The target is a MoaD/ThiS family protein from a Peptococcaceae bacterium, one of a group of small sulfur carriers that typically end in two glycines. The site we are looking at takes in a largely hydrophobic face of its strands, the neighbouring loops and a little helix, and the tail at the end of the chain.

Here is the target sequence, which may be one domain of the protein: MKIQVYFVCQEVVGDMKDGIYEVAEGSTIRDLFSVCEKENNIFIKDEYRRWLVFLADGKQAQWDTVLHKVNTVHIIRAAVGG

The binder is an antibody Fv, and it starts out like this: VH: QVQLVQSGAEVKKPGASVKVSCRASGYTFTRHFLHWVRQAPGQGLEWMGWSFPGSGSTNYTQKFQGRVTLTTDTSINTAYMELSRLRPDDTAVYYCARLIYSLFGKIEDDPWGQGTLVTVSS VL: QSVLTQPPSASGSPGQSVTISCTGTSNDDGYYDSVSWYQHHPGKAPKLMIYEVSKRLSGVPDRFSGSKSGNTASLTVSGLQAEDEADYYCNSTENGVNWVFGGGTKLTVL

Predicted structure:
């Protein structure tokens, strides 16, 4: 499946590129993010992953959310406390 | 300088709707979540939901699901909260608030709108 | 849904210290070590005082301090002054973006 990804989290992910990423059917957000890391050659430490929020076709998703008929994912910097 | 400027006070009858605006300036509107919070007289702060202008996405608490609609107009950096089927107990001050994050630094601002009093009475 | 529990009131005399507790029952599957404290004077917007448990916002006096132990965060106001009389709310996020507020604590300066 092909997914348009937008990064709104440059403080966490640096120069990862917006674009279309391809993942297998039944992939999770975690699987999609791993593809993003590999294609950009940028790997995020586990301690910083908690700073990310995911919107899958506008609906909040979690790391283990299975991507079913999803076209767009926004990856956004999380709030601190507030 | 980050600012959130809300529309003026409203007086409504039960069953009506209200639409409160929140105009943002001093930051990139599409890159930050915007929250809506209310406080009824004698009550605590009550979170209603968020919008993310960059995607048009929203999330509402269960209490407000079906009555609240959060929208944004990115051409004028303005967010809107519409609450329908108003009841007298919806009388409150309504705030918009932006999250500010510094992963590696100190937070300098915590912008809240000035608040909008909505009064619902016969 | 997560719940943050605060005492409904607290009080102290000028110059004393007061501690306000905030105890969570939230599930811990995201950013869970982030608690904020808001000061709210009636008629004004809430003001962020403390973020990330213990970090003060710029311009907040160092007599306001935050800490956390287990499921309980604490706001301590030392050298209590009349202007500290306000409502204080703890706040945390659920799933990195959804807000949860405590019920609020009315701080009275005697």
């Amino acid at each position: 499946m092909k997914i348009q990804v937008y990064f709104v989290c440059q403080e966490v992910v640096g120069d990862m590129k917006d674009g279309i990423y391809e993942v297998a059917e039944g992939s999770t957000i975690r699987d999609l993010f791993s593809v993003c890391e590999k294609e950009n050659n940028i790997f995020i430490k586990d301690e910083y992953r908690r700073w990310l929020v995911f919107l899958a076709d506008g609906k909040q998703a979690q790391w283990d959310t299975v991507l079913h008929k999803v076209n767009t994912v926004h990856i956004i910097r999380a709030a601190v406390g507030g | 300088q980050v600012q959130l400027v809300q529309s003026g006070a409203e007086v409504k009858k039960p069953g009506a709707s209200v639409k409160v605006s929140c105009r943002a300036s001093g930051y990139t509107f599409t890159r930050h979540f915007l929250h809506w919070v209310r406080q009824a007289p004698g009550q605590g702060l009550e979170w209603m939901g968020w919008s993310f202008p960059g995607s048009g996405s929203t999330n509402y608490t269960q209490k407000f699901q079906g009555r609240v609609t959060l929208t944004t107009d990115t051409s004028i950096n303005t967010a809107y909260m519409e609450l329908s089927r108003l009841r007298p107990d919806d009388t409150a001050v309504y705030y918009c608030a932006r999250l500010i994050y510094s992963l590696f630094g100190k937070i300098e601002d915590d912008p809240w709108g000035q608040g909008t009093l909505v009064t619902v009475s016969s | 849904q997560s719940v943050l529990t605060q005492p409904p009131s607290a009080s102290g005399s000028p110059g004393q210290s007061v501690t306000i507790s905030c105890t969570g029952t939230s599930n811990d599957d995201g950013y869970y070590d982030s608690v904020s404290w808001y000061q709210h004077h009636p008629g004004k917007a809430p003001k962020l005082m403390i973020y990330e448990v213990s970090k003060r916002l710029s311009g907040v006096p160092d007599r306001f301090s935050g800490s956390k132990s287990g499921n309980t965060a604490s706001l301590t106001v030392s050298g209590l002054q009349a202007e500290d009389e306000a409502d204080y709310y703890c706040n945390s996020t659920e799933n990195g973006v959804n807000w949860v507020f405590g019920g609020g604590t009315k701080l009275t300066v005697l």

All the structures are predictions, and every change in binding is a computational model's judgement of them, with nothing measured. Numbering runs sequentially along each chain. Antibody residues are marked heavy or light, and the others belong to the target. Each round starts from the parent, meaning the best design so far.

At the outset, heavy CDR-H1 and CDR-H2 cover the target's V8, L55 and I76. The tail, A79 to G82, lies between CDR-H3 and the light chain.

We begin in heavy CDR-H3, with L to P at position 103. Predicted binding is improved. The leucine rested against the target's W51, whereas the proline sits against E11 and R77, and light Y51 picks up a contact with V80. Proline restricts the backbone, so it may hold the loop in a shape that suits this surface. This design becomes the parent.

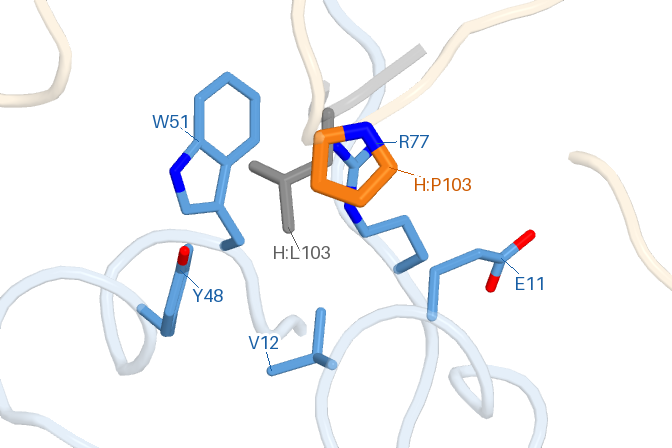
Heavy L to P at position 103, near target E11, W51 and R77, with the old side chain gray, the new one orange and the target blue. Dashes in these pictures mark polar contacts in a single prediction; the text follows the consensus of the predictions, so the two can differ.

Next comes S to W at position 36, in light CDR-L1, and predicted binding is weaker. The serine lay against the target's G81 and hydrogen-bonded to its backbone, but the tryptophan only grazes A79. Light Y51 and light E52 also lose V80, and light N98 loses its hydrogen bond to Q60. The large ring probably crowds the tail out of place. We keep the serine.

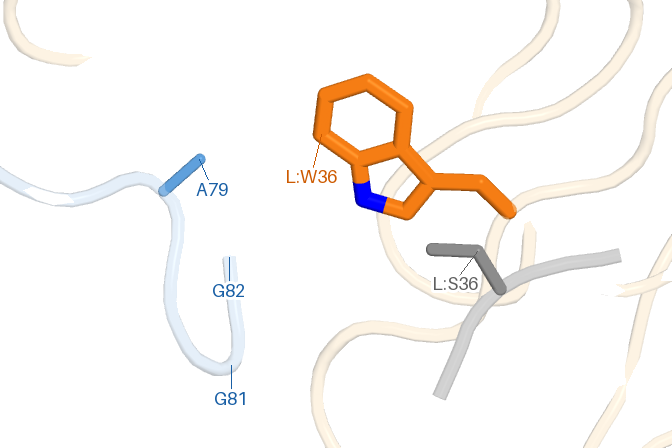
Light S to W at position 36, with target A79, G81 and G82.

In light CDR-L3, we try W to T at position 99. Predicted binding is sharply reduced. The tryptophan lay against the target's terminal G82, and with threonine the model cannot place the antibody with confidence. Glycine has no side chain, so a broad ring is a good surface for it to lie on, and threonine is probably too small to supply one. The parent stands.

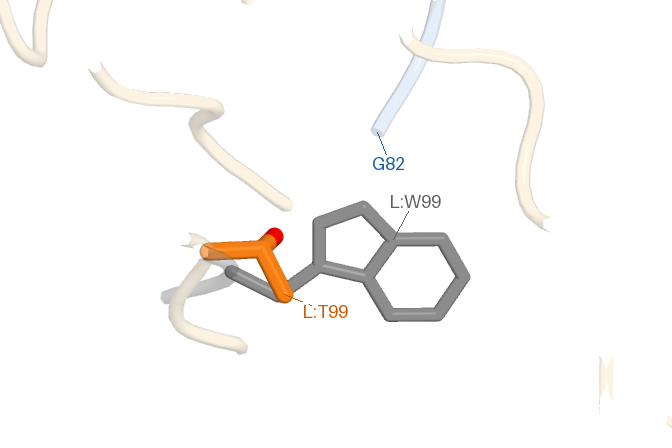
Light W to T at position 99, laid onto the parent's pose beside target G82.

The next round combines heavy F to V at position 104, light S to N at position 36 and light G to P at position 96. Predicted binding is much weaker, and no reliable pose emerges. In the parent, heavy F104 only brushes E11 and Y48, while light S36 and light G96 hydrogen-bond to the tail's backbone at G81 and A79. Proline has no amide hydrogen to donate and bends the chain differently from glycine, which makes it a suspect, but we cannot separate the three. All are dropped.

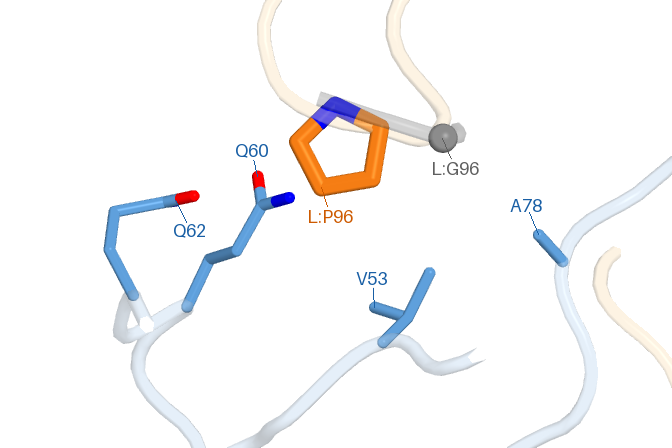
Light G to P at position 96, laid onto the parent's pose with target V53, Q60, Q62 and A78.

Now take heavy L to Y at position 99, heavy P to L at position 103 and light Y to L at position 32. Together they greatly reduce predicted binding, and the antibody adopts a different pose. Heavy L99 skimmed G81 and G82, and the tyrosine finds no consistent partner. The leucine at heavy 103 keeps just a trace of contact with E11 and none with R77. Light 32 has no steady contact in either form. Undoing the proline may contribute, as may extra bulk beside the tail. We stay with the parent.

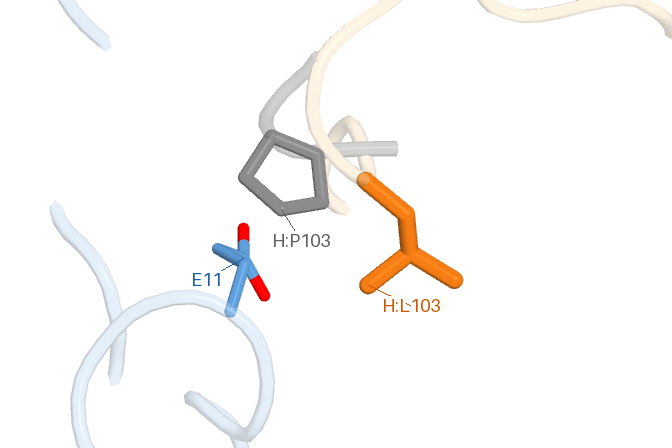
Heavy P to L at position 103 near target E11, with the parent laid onto the new pose.

With E to Y at position 52, in light CDR-L2, predicted binding is essentially unchanged. Both side chains lie against the target's W51 and V80, although light N98 loses its hydrogen bond to Q60 in the variant. This spot seems to accept either an acid or a ring. The glutamate stays.

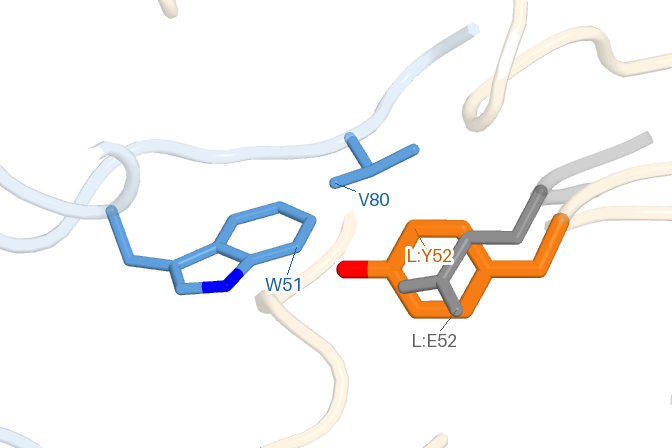
Light E to Y at position 52, beside target W51 and V80.

Back in light CDR-L1, we make Y to I at position 32. This leaves predicted binding about where it was. Neither residue holds a steady contact with the target, so there is apparently little to gain or lose here. The replacement is not kept.

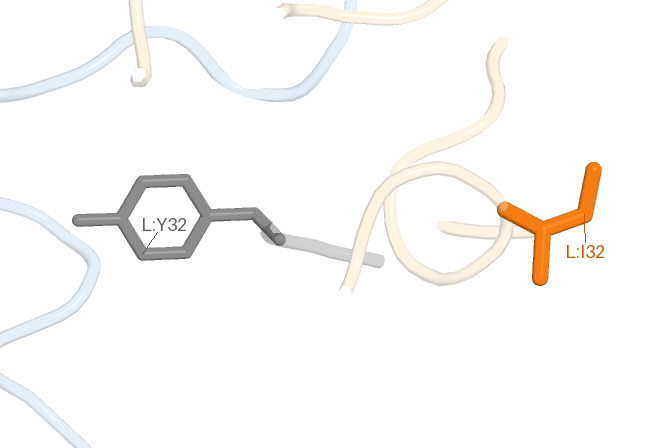
Light Y to I at position 32, with the parent laid onto the new pose and no target residue close enough to draw.

Then come heavy G to Q at position 54 and heavy S to V at position 57, both in CDR-H2, along with light Y to E at position 32. Predicted binding is far weaker. The pose shifts, and the glutamine, replacing a glycine that just reached H74, meets Y6 and hydrogen-bonds to D18. The valine trades the serine's hydrogen bond to G58 for contact with H74, while light 32 still has no steady partner.

Heavy R31 gives up V8 and Q10 for the F7 backbone and a salt bridge with D18. Heavy F33 gains V8, and heavy F52 loses L55. The added bulk in CDR-H2 may push the antibody off its seat, and the new polar bonds do not make up the loss. The parent is retained.

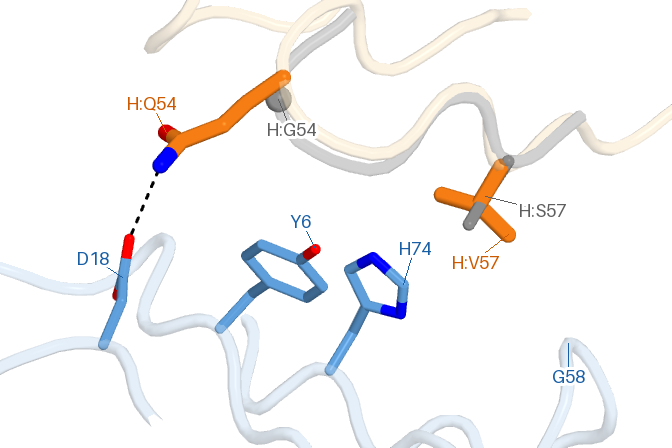
Heavy G to Q at position 54 and S to V at position 57, with target Y6, D18, G58 and H74 and the parent laid onto the new pose.

We turn to N to Y at position 95, in light CDR-L3. There is no real change in predicted binding. The asparagine touched the target's Q62 and made a backbone hydrogen bond to Q60, and the tyrosine keeps only the Q62 contact. Either that bond counts for little or the ring compensates. We keep the asparagine.

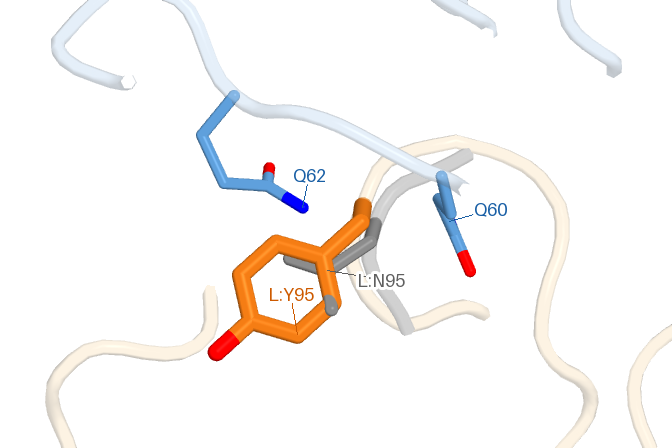
Light N to Y at position 95, next to target Q60 and Q62.

In the light framework, the replacement is Y to D at position 51, and predicted binding is reduced. The tyrosine leaned on the target's V80, while the aspartate makes only glancing contact with V80, G81 and G82. A short, charged side chain is probably a poor neighbour for this nonpolar stretch. The tyrosine remains.

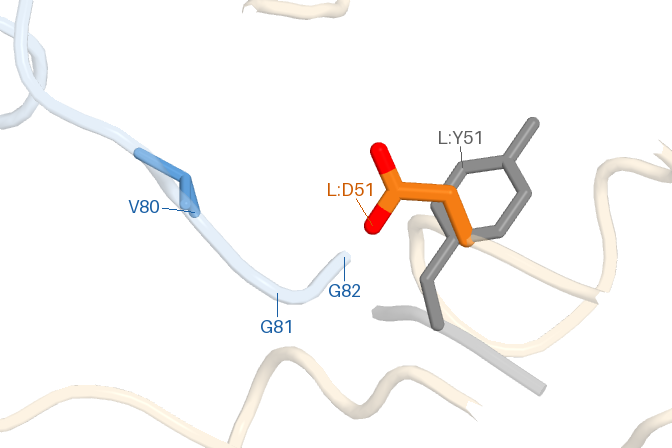
Light Y to D at position 51, with target V80, G81 and G82.

The following round has heavy F to Y at position 33, heavy P to F at position 103 and light Y to T at position 32. Predicted binding comes out much weaker, with the position of the antibody left uncertain. In the parent, heavy F33 covers V53 and I76, heavy P103 meets E11 and R77, and light Y32 has no steady contact. A hydroxyl on that hydrophobic patch could be costly, and so could losing the proline's rigidity, but neither is tested alone. None is carried forward.

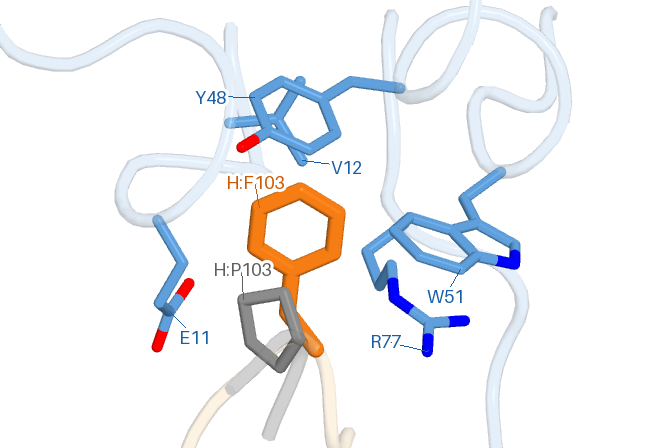
Heavy P to F at position 103, among target E11, V12, Y48, W51 and R77.

Within the heavy chain, we combine F to R at position 52, S to A at position 55 and S to F at position 102. Predicted binding is severely reduced, and the model settles on no trustworthy arrangement. Heavy F52 spanned V8, L55 and I76, heavy S55 lay against H74, and heavy S102 just reached R77. Putting a charge on the hydrophobic patch is the likeliest cause, though the other two replacements may share the blame. The parent holds.

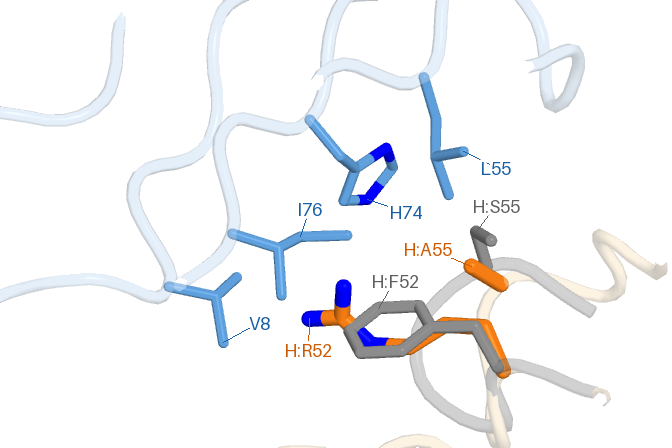
Heavy F to R at position 52 and S to A at position 55, laid onto the parent's pose with target V8, L55, H74 and I76.

Now we make S to G at position 57, in heavy CDR-H2. Predicted binding is stronger. The serine's hydrogen bond to the target's G58 backbone disappears, leaving only a faint contact, and V80 exchanges light Y51 for heavy P103 as a partner. These contacts do not readily explain the gain, though glycine may let the loop settle more comfortably. This is our new parent.

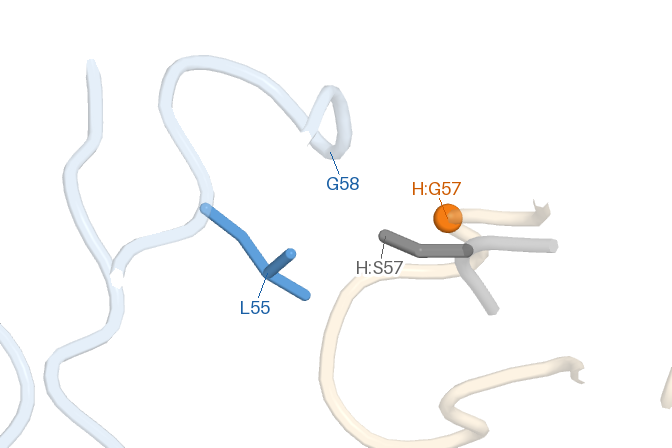
Heavy S to G at position 57, near target L55 and G58.

On that background we try light Y to L at position 32, and predicted binding holds roughly level. In this parent the tyrosine does reach the target, at R50 and W51. The leucine loses those contacts, and heavy P103 loses V80, so they appear to be dispensable. The tyrosine is kept.

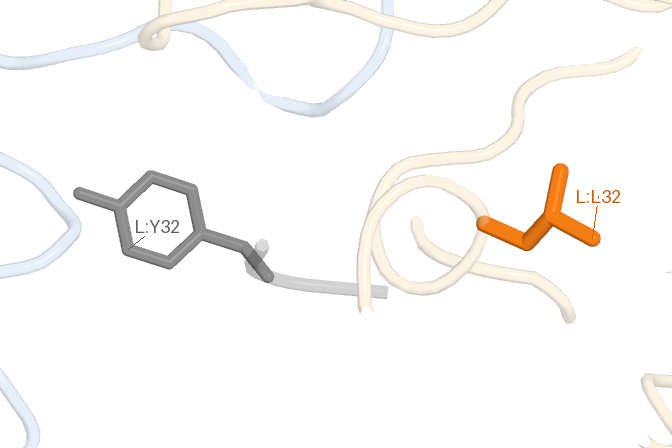
Light Y to L at position 32, with the parent laid onto the new pose and no target residue within drawing range.

In the light chain, we next combine Y to D at position 31, S to L at position 34 and N to K at position 98. The result is far weaker predicted binding. Light 31 loses its slight contact with R50, and light 34 switches from V80 to W51. Light 98 only brushes Q60, before and after, while light D33 gains a salt bridge with R50. The leucine may disturb the fit around the tail, but the contacts do not clearly account for so large a loss. We discard all three.

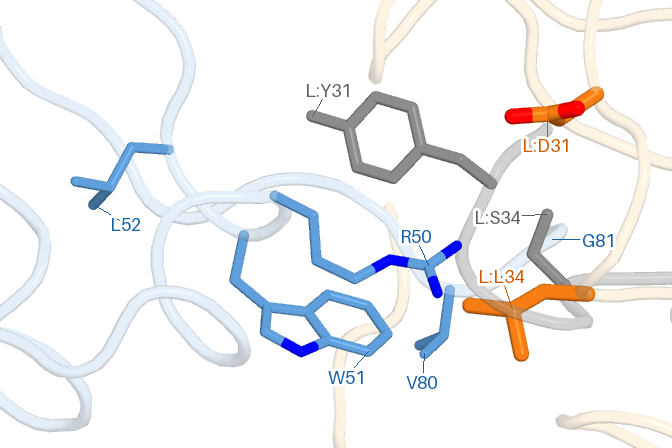
Light S to L at position 34 and Y to D at position 31, with target R50, W51, V80 and G81.

With L to I at position 99, in heavy CDR-H3, predicted binding is about the same. Both isomers rest against the target's A79, though heavy P103 loses its V80 contact. A modest aliphatic side chain seems sufficient here, however it branches. The parent is unchanged.

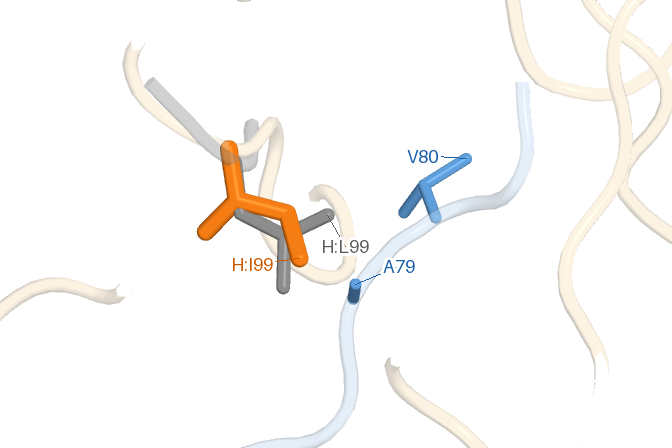
Heavy L to I at position 99, beside target A79 and V80.

We then combine heavy L to P at position 99, heavy Y to D at position 101 and light V to I at position 35. Predicted binding is improved. The proline keeps the contact with A79 and may stiffen CDR-H3. Where the tyrosine lay against the target's R77, the aspartate forms a salt bridge with it. Light 35 has no steady target contact either way. Charge pairing is an appealing explanation, but the credit belongs to the set, and all three are kept.

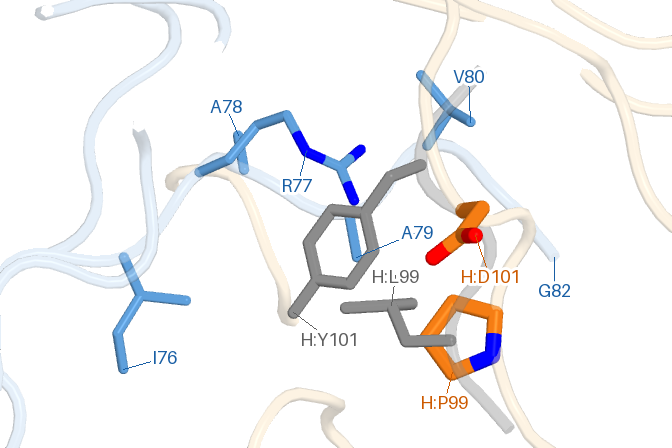
Heavy Y to D at position 101 and L to P at position 99, with target R77, A79 and V80.

That gives us the best design overall, carrying heavy G57, P99, D101 and P103 and light I35. Its predicted binding is far stronger than at the start, and its interface is modelled with confidence.

Here is its sequence: VH: QVQLVQSGAEVKKPGASVKVSCRASGYTFTRHFLHWVRQAPGQGLEWMGWSFPGSGGTNYTQKFQGRVTLTTDTSINTAYMELSRLRPDDTAVYYCARPIDSPFGKIEDDPWGQGTLVTVSS VL: QSVLTQPPSASGSPGQSVTISCTGTSNDDGYYDSISWYQHHPGKAPKLMIYEVSKRLSGVPDRFSGSKSGNTASLTVSGLQAEDEADYYCNSTENGVNWVFGGGTKLTVL

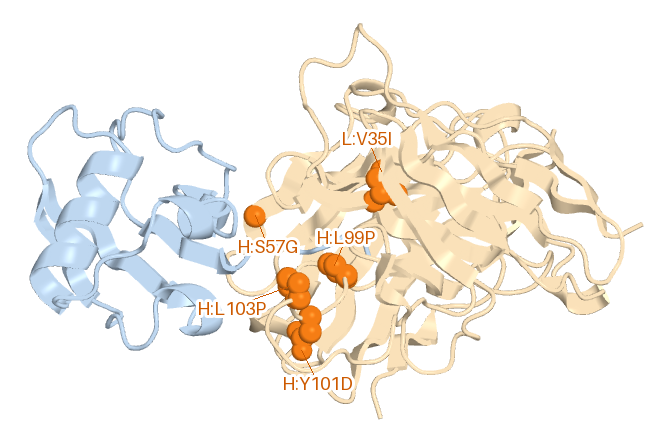
The whole final complex, with the target pale blue, the binder pale orange and the side chains that differ from the start as orange spheres.

So what does this target want? The predictions favor a close fit around its tail. That means the broad ring of light W99 against G81 and G82, a small hydrogen-bonding side chain at light 36, and a tyrosine over an aspartate at light 51. The best design also keeps light G96 bonded to the A79 backbone and heavy F33, W50 and F52 as an aromatic cover for V8, L55 and I76, although none of these is tested alone.

In the heavy loops, the predictions favor glycine at 57 and proline at 103, and, as part of a combination, a compact nonpolar residue at 99 with an acid at 101 facing R77. Light 32, 52 and 95 tolerate the single replacements tried. They argue against crowding the tail or removing the ring it lies on and, more tentatively, against adding bulk at heavy 54 and 57 or polar groups over the hydrophobic strands.